Side-chain changes in a minibinder directed at a Lactococcus PaaI family thioesterase

The target was a PaaI family thioesterase from Lactococcus.

Target sequence: MTLIEQLDIQNLVLTPTGFTAQMPLGDFHAQPQGFLNGGATLAFAEVAAGMASNFLLDDKHFAVGQAVNGNHLNPTKAAGILFAQGLLLHKGGRTHVWELKFTDAREVLVAQATVTNAIVAKRYE

Starting binder sequence: MSSSERVAYNLKRFAEELEEAEELSARRGDPGSRAADYWFAAATLLSRLAAALDPEQRDEVNKAHRRYVRGEISSDELVDALEEILQ

The predicted pose of the binder on its target:
Amino acid sequence: MTLIEQLDIQNLVLTPTGFTAQMPLGDFHAQPQGFLNGGATLAFAEVAAGMASNFLLDDKHFAVGQAVNGNHLNPTKAAGILFAQGLLLHKGGRTHVWELKFTDAREVLVAQATVTNAIVAKRYE
Amino acid sequence: MSSSERVAYNLKRFAEELEEAEELSARRGDPGSRAADYWFAAATLLSRLAAALDPEQRDEVNKAHRRYVRGEISSDELVDALEEILQ
Repeated sequence: MTLIEQLDIQNLVLTPTGFTAQMPLGDFHAQPQGFLNGGATLAFAEVAAGMASNFLLDDKHFAVGQAVNGNHLNPTKAAGILFAQGLLLHKGGRTHVWELKFTDAREVLVAQATVTNAIVAKRYE
Repeated sequence: MSSSERVAYNLKRFAEELEEAEELSARRGDPGSRAADYWFAAATLLSRLAAALDPEQRDEVNKAHRRYVRGEISSDELVDALEEILQ
């Protein structure tokens, strides 16, 4: 079972300026005290932004994660659903930059992240 | 509310949110965050529309939505496509 499958990211929806997605939380996402592991949130950020960039690209290009930076703002339990809202800050020919906000069901801001994706041409010849 | 009535309601609201988002995004001086709020509201409604669909219908919705996001069709064309898919 891959990391992406274990994260269980669901309902990724893109808009012209962003995306939404959600991640049901469980034992896989927990740190030892039962709170959401900040690493799981950053993995969510990188995977979702990668999926969003690839959704925007033609079949001759793909996105590769170049940088992920985040701030964990409010602790939350590894239960319920973590909601992601991504905004496309920069859509260049070689770089996409996404800003992500993560909220719980009560709309408390759990974390913020920035993801930089490099846009790479596929090599098939 | 029946499943069919819920779909019709959510599609109407989706069209309204999408129109507002595009209108705001076209204005000079308007911060993108206001238009983004309407696009995220539309995305939420799209998720609700898709939740009632079988996998084939969801794939059709996703394909139409991808074309809109990529700029290949207009918002009106997207709404028309969704109406056809959703009955």

All structures and binding effects here are model predictions, and experiments might show something different.

The first candidate, carrying W39→D, F40→K, A43→R and N62→K, was predicted to bind more weakly than the starting design. In the starting binder, three of these residues formed a nonpolar face on helix 2: W39 lay against target T15, P16 and T17, F40 against F19, T20, Q85 and L87, and A43 against V13. N62, on helix 3, only grazed target F55. The variant could not be placed reliably on the target. Four charged side chains probably suited this largely uncharged surface poorly, although no single change could be blamed.

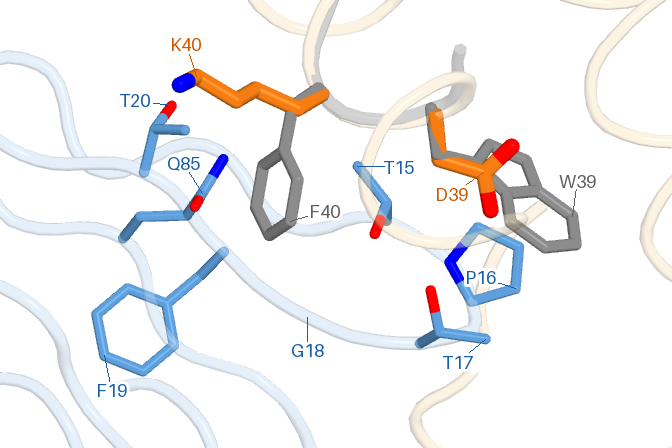
F40→K and W39→D laid onto the earlier pose near target T15, P16, T17, F19, T20 and Q85, with old side chains in gray, new ones in orange and target residues in blue. Here and below, any dashes link polar atoms that lie close in one sampled model; the description keeps to bonds found in a majority of the models.

The set F40→H, N62→E, V69→K and R70→F was predicted to underperform the current lead, still the starting design. On binder helix 3, V69 had packed against target L14 and T15, and R70 had hydrogen-bonded to the backbone of L57. The binding mode became uncertain. Plausible costs included a charge beside target L14, a more polar ring at position 40 and the loss of a hydrogen-bond donor at position 70.

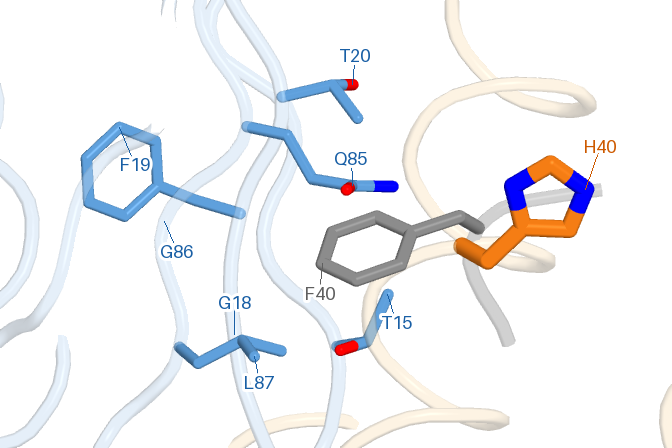
F40→H overlaid on the earlier pose, with target F19, T20, Q85, G86 and L87.

Modelled with the target, the Y68→S variant appeared to be a weaker binder. Y68, on binder helix 3, had rested on target loop residue P16, and with serine no dependable arrangement of the complex emerged. Aromatic rings stack well against proline, and serine was presumably too small to provide such a surface.

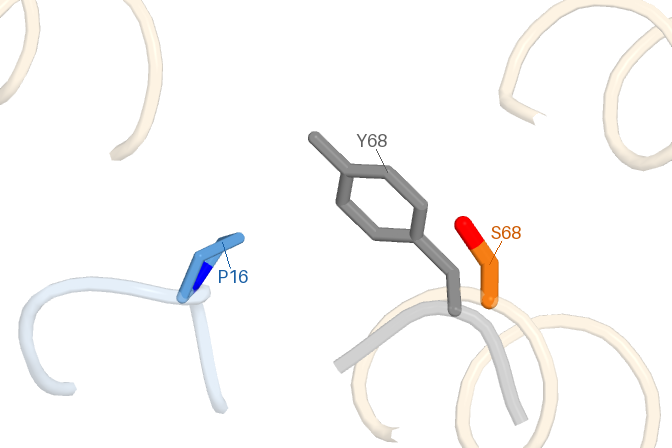
Y68→S beside target P16.

In silico, F40→Y lowered affinity for the target. The change added only a hydroxyl to the binder ring that lay across target F19, T20, Q85 and L87, yet the docking became unreliable. A partly buried hydroxyl needs a hydrogen-bond partner and may have lacked one in this design, but the contacts could not establish this.

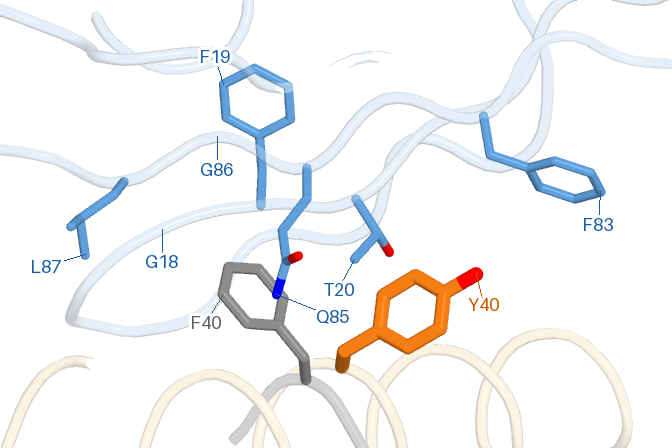
F40→Y among target F19, T20, Q85, G86 and L87.

Compared with the current lead, A43→V, H65→D, R66→K and V69→M together produced looser predicted binding. On binder helix 3, H65 had contacted target V13 and L14 and hydrogen-bonded to the L14 backbone, while R66 had leaned on F55. The variant had no well-defined position. Aspartate normally cannot donate a hydrogen bond, and larger side chains at 43 and 69 may have crowded target residues 13 to 15, but these effects were not separated.

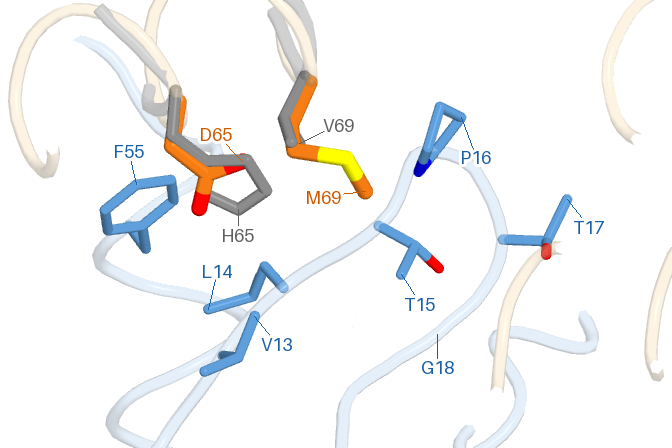
V69→M and H65→D superimposed on the earlier pose, near target V13, L14, T15 and P16.

The candidate with W39→T, F40→S, H65→A and V69→Y was expected to bind less tightly than the current lead. It gave up both large rings on binder helix 2 and the side chain that bonded to target L14, and it put a bulky ring where valine had fitted against L14 and T15. No trustworthy complex resulted, possibly from a mixture of lost packing and crowding.

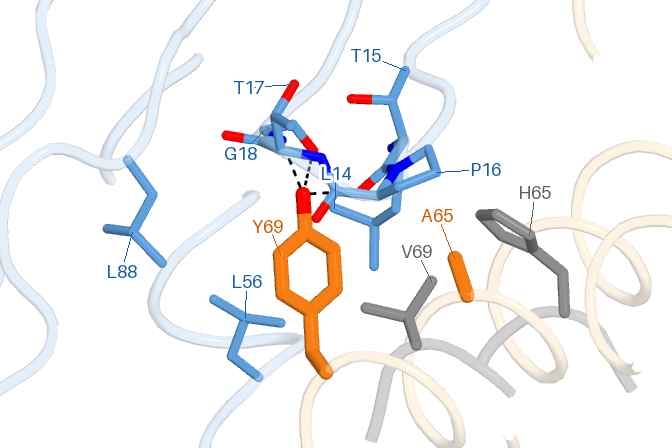
V69→Y and H65→A with target L14, T15, P16 and T17.

Y68→F fell short of the current lead in the predictions. Phenylalanine kept the ring that had covered target P16 and lacked only the hydroxyl, but the binder's placement again became doubtful. A ring alone therefore seemed insufficient. The contacts did not explain why, since Y68 had shown no hydrogen bond to the target.

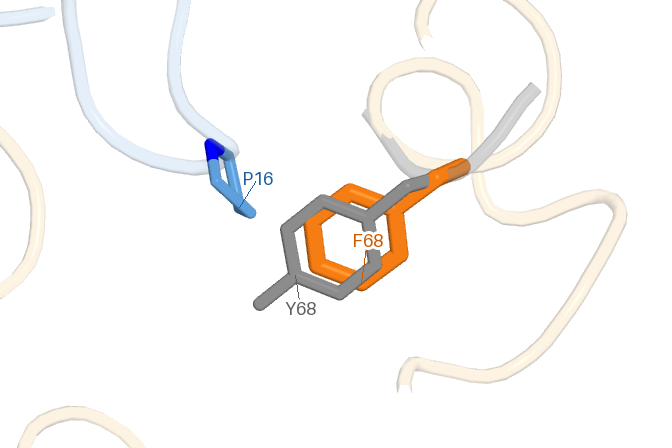
Y68→F next to target P16.

The L46→F variant seemed about equal to the current lead as a binder when modelled. L46, on binder helix 2, had only brushed target V13, whereas phenylalanine packed against it. The added nonpolar contact brought no clear benefit, and leucine was retained.

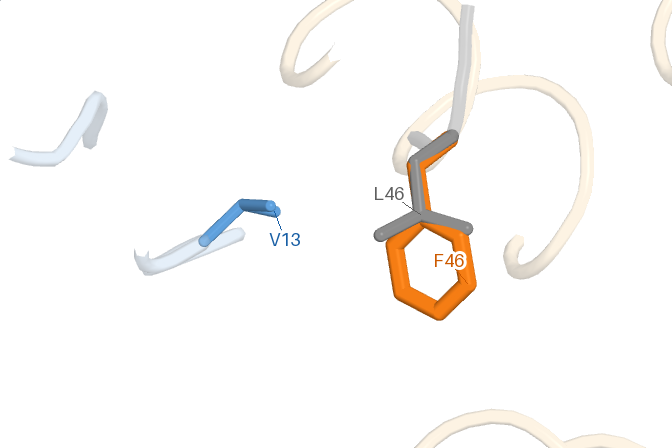
L46→F alongside target V13.

In silico, the combination of A36→G, A43→Q, L46→N and R66→K reduced affinity. Binder A36, on helix 2, had been in slight contact with target T17 and L87, A43 and L46 had faced V13, and R66 had met F55. The variant could not be positioned with any certainty. Two polar amides facing a valine, and a glycine that could loosen the helix, were reasonable but unseparated causes.

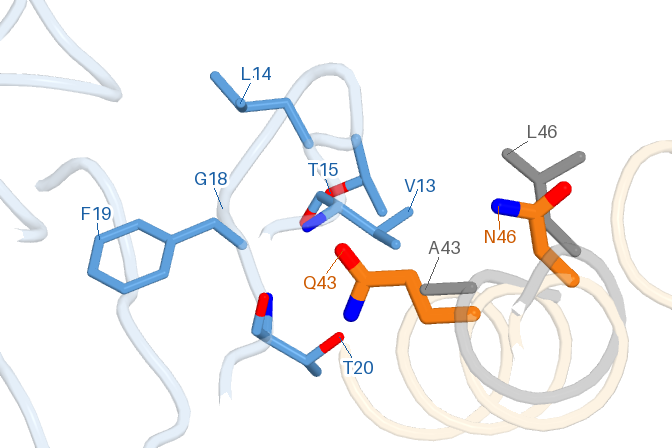
A43→Q and L46→N placed on the earlier pose, near target V13, L14, T15 and T20.

Relative to the current lead, N62→Q produced much tighter predicted binding. Asparagine on binder helix 3 had grazed target F55, while glutamine made no persistent target contact in this candidate, and the bond from binder R70 to the L57 backbone disappeared. The contacts thus did not account for the gain, though glutamine does favor helices more than asparagine. This candidate became the current lead.

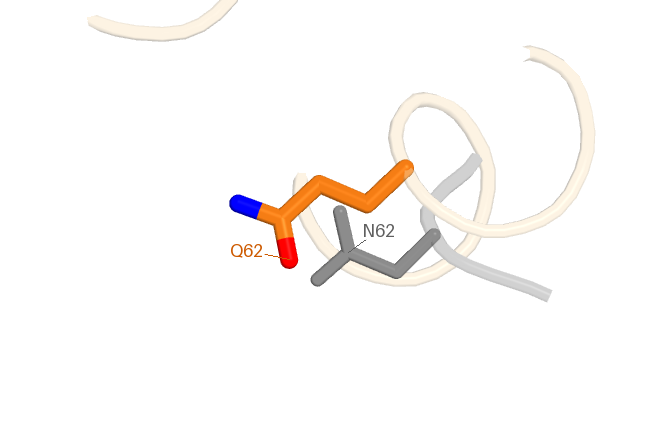
N62→Q, with no target residue near enough to be drawn.

The H65→N variant was predicted to bind far more tightly than the new lead. Asparagine preserved the hydrogen bond that histidine had made to the backbone of target L14, and binder L46 now packed against V13. The smaller amide may have let the helices settle closer to the target while still serving that backbone group. The change was carried forward with Q62.

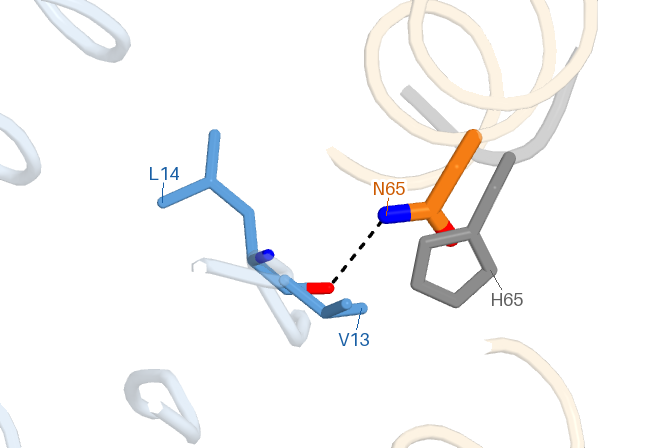
H65→N beside target V13 and L14.

Y68→H was predicted to underperform the current lead by a wide margin. Where binder Y68 had packed on target P16, histidine scarcely reached it. The smaller, more polar ring apparently covered the proline poorly, and like serine and phenylalanine it failed to stand in for tyrosine.

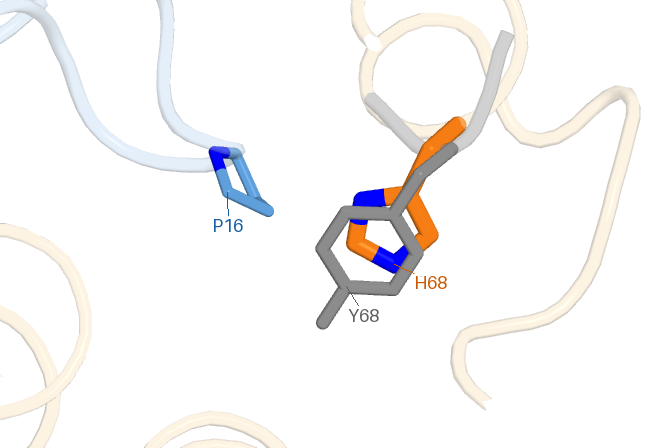
Y68→H near target P16.

In the modelled complex, the P31→Y variant looked like a much weaker binder. Position 31 lay in a binder loop, and neither residue held a contact with the target. Binder R70 even gained a hydrogen bond to the backbone of target L56, so the contacts did not explain the decline. Proline may have held the loop in a shape that supported helix 2.

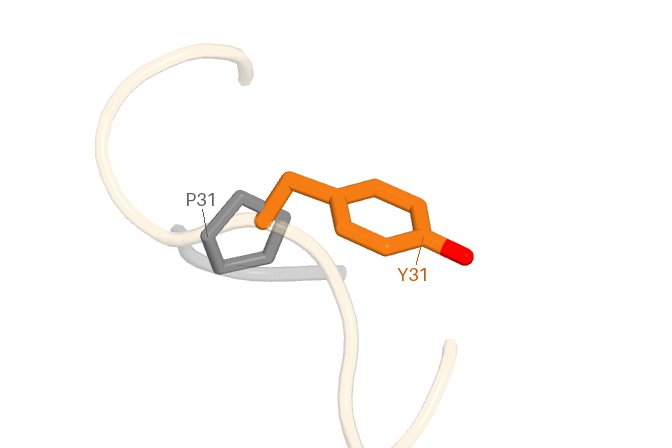
P31→Y, with no target residue close enough to show.

S47→G lowered the computed affinity. S47, on binder helix 2, had packed against target N11, whereas glycine only skimmed N11 and V13, and binder R66 lost its contact with F55. Removing the side chain probably cost both a small packing surface and some helix stability.

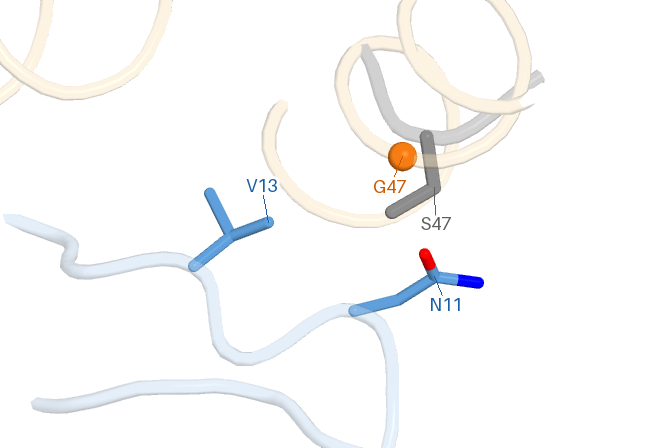
S47→G with target N11 and V13.

Against the current lead, F40→Y, R58→Y, R70→K and L82→V together gave tighter predicted binding. Binder Y40 kept the packing of phenylalanine on target F19, T20, Q85 and G86 and added a hydrogen bond to the G86 backbone. On helix 3, Y58 hydrogen-bonded to target N11, where arginine had made no lasting contact. K70 kept the bond to the F55 backbone that R70 made in the current lead, and also packed on L56. Position 82, on helix 4, had no steady target contact before or after. Elsewhere, binder R66 gained packing on L14 and L46 lost it on V13.

All four changes were carried forward, and none could be credited alone. F40→Y had been unfavorable by itself in the starting design, so its effect may have depended on the surrounding changes, or been outweighed by them.

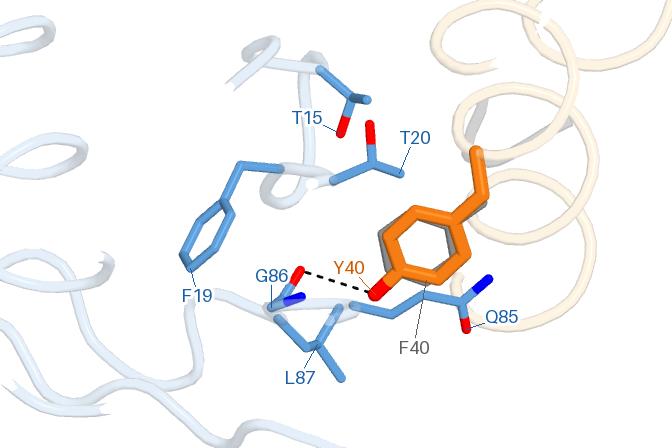
F40→Y with target F19, T20, Q85, G86 and L87.

The Y58→L variant was expected to bind more weakly than this lead. Leucine could not make the hydrogen bond to target N11 and found no stable contact in its place. Binder Y40 also lost its packing on G86, and K70 its bond to the F55 backbone. This suggested that the long, polar-tipped tyrosine helped seat the binder as a whole.

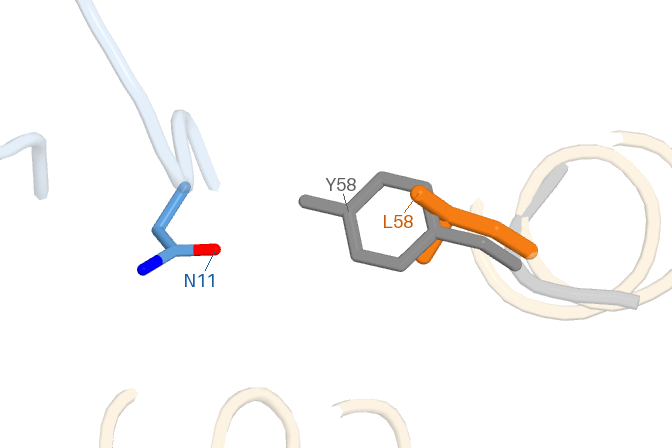
Y58→L near target N11.

A51→S roughly matched the current lead in the predictions. Neither residue at this helix 2 position of the binder engaged the target consistently, in keeping with a small change away from the interface. Alanine was kept.

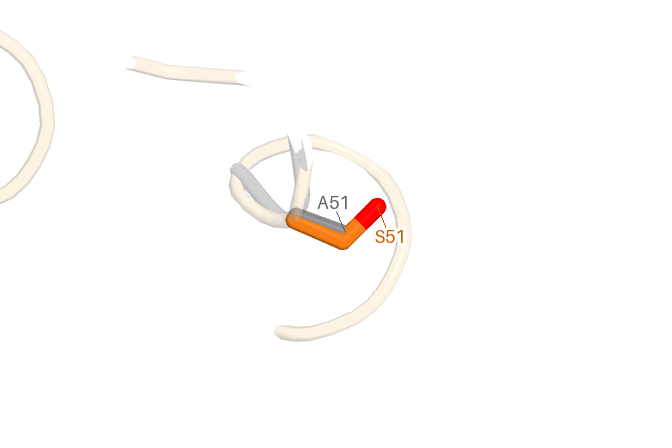
A51→S, with no target residue within drawing range.

Modelled with the target, the N65→R variant appeared to be a far weaker binder. Binder N65 had hydrogen-bonded to the backbone of target L14, and with arginine no credible binding mode remained. Arginine can also donate hydrogen bonds, but it was probably too long for a site that had accepted histidine and preferred asparagine.

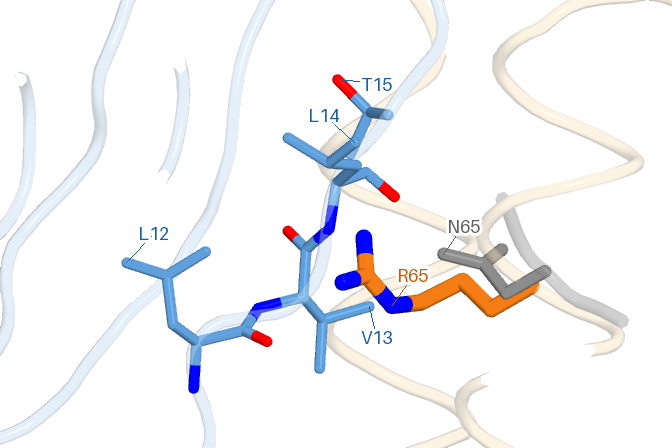
N65→R set onto the earlier pose, with target L12, V13, L14 and T15.

In silico, Y68→A reduced affinity. Alanine made no steady contact with target P16. Binder S47 also lost its packing on N11, and K70 lost both its bond to the F55 backbone and its packing on L56. These distant losses suggested that tyrosine helped hold the binder's orientation.

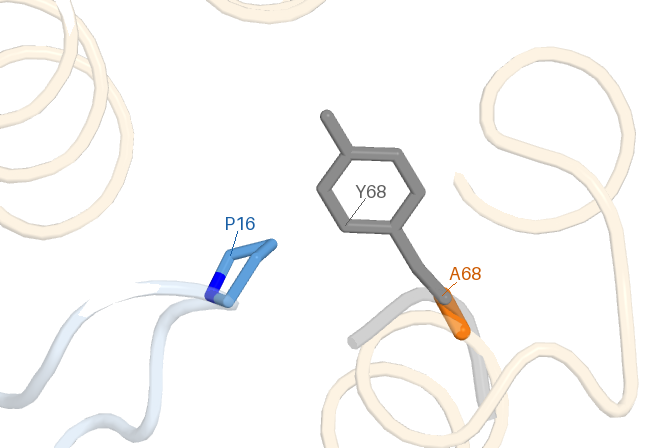
Y68→A opposite target P16.

The best design overall carried F40→Y, R58→Y, N62→Q, H65→N, R70→K and L82→V. It was predicted to bind far better than the starting design, and its interface was modelled with confidence. In this complex, binder Q62 hydrogen-bonded to the backbone of target L12, a contact not seen when the change was introduced.

Final binder sequence: MSSSERVAYNLKRFAEELEEAEELSARRGDPGSRAADYWYAAATLLSRLAAALDPEQYDEVQKANRRYVKGEISSDELVDAVEEILQ

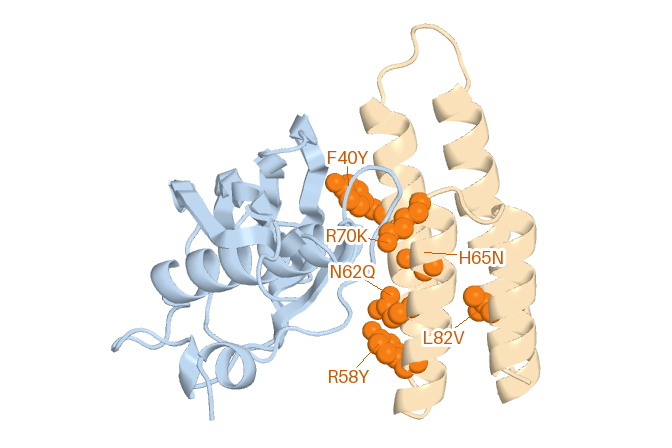
The whole final complex, with the target in pale blue, the binder in pale orange and the side chains that differ from the start as orange spheres.

For this target, the predictions favored a binder that covered the stretch from N11 to T20 with uncharged side chains and hydrogen-bonded to exposed backbone. On binder helix 2, this meant a large ring, W39, over target T15 to T17, a small A43 against V13 and T20, and S47 against N11. Position 40 carried an aromatic ring across F19, T20, Q85 and G86, with tyrosine succeeding only alongside other changes. On helix 3, the predictions favored Y58 reaching N11, the amides Q62 and N65 at the L12 and L14 backbone, and specifically tyrosine at 68 over P16. A compact V69 sat on L14 to P16, and the long side chains of R66 and K70 met the target helix around F55 and L56. The preferences at 39, 43, 66, 69 and 70 were less certain, since those positions were only changed in groups.

The predictions disfavored every replacement tried for Y68, arginine at 65, leucine at 58, glycine at 47 and tyrosine in place of loop residue P31. They also went against combinations that removed the helix 2 rings or brought charged or bulky side chains onto the closely packed face, and extra nonpolar bulk at 46 offered no clear gain.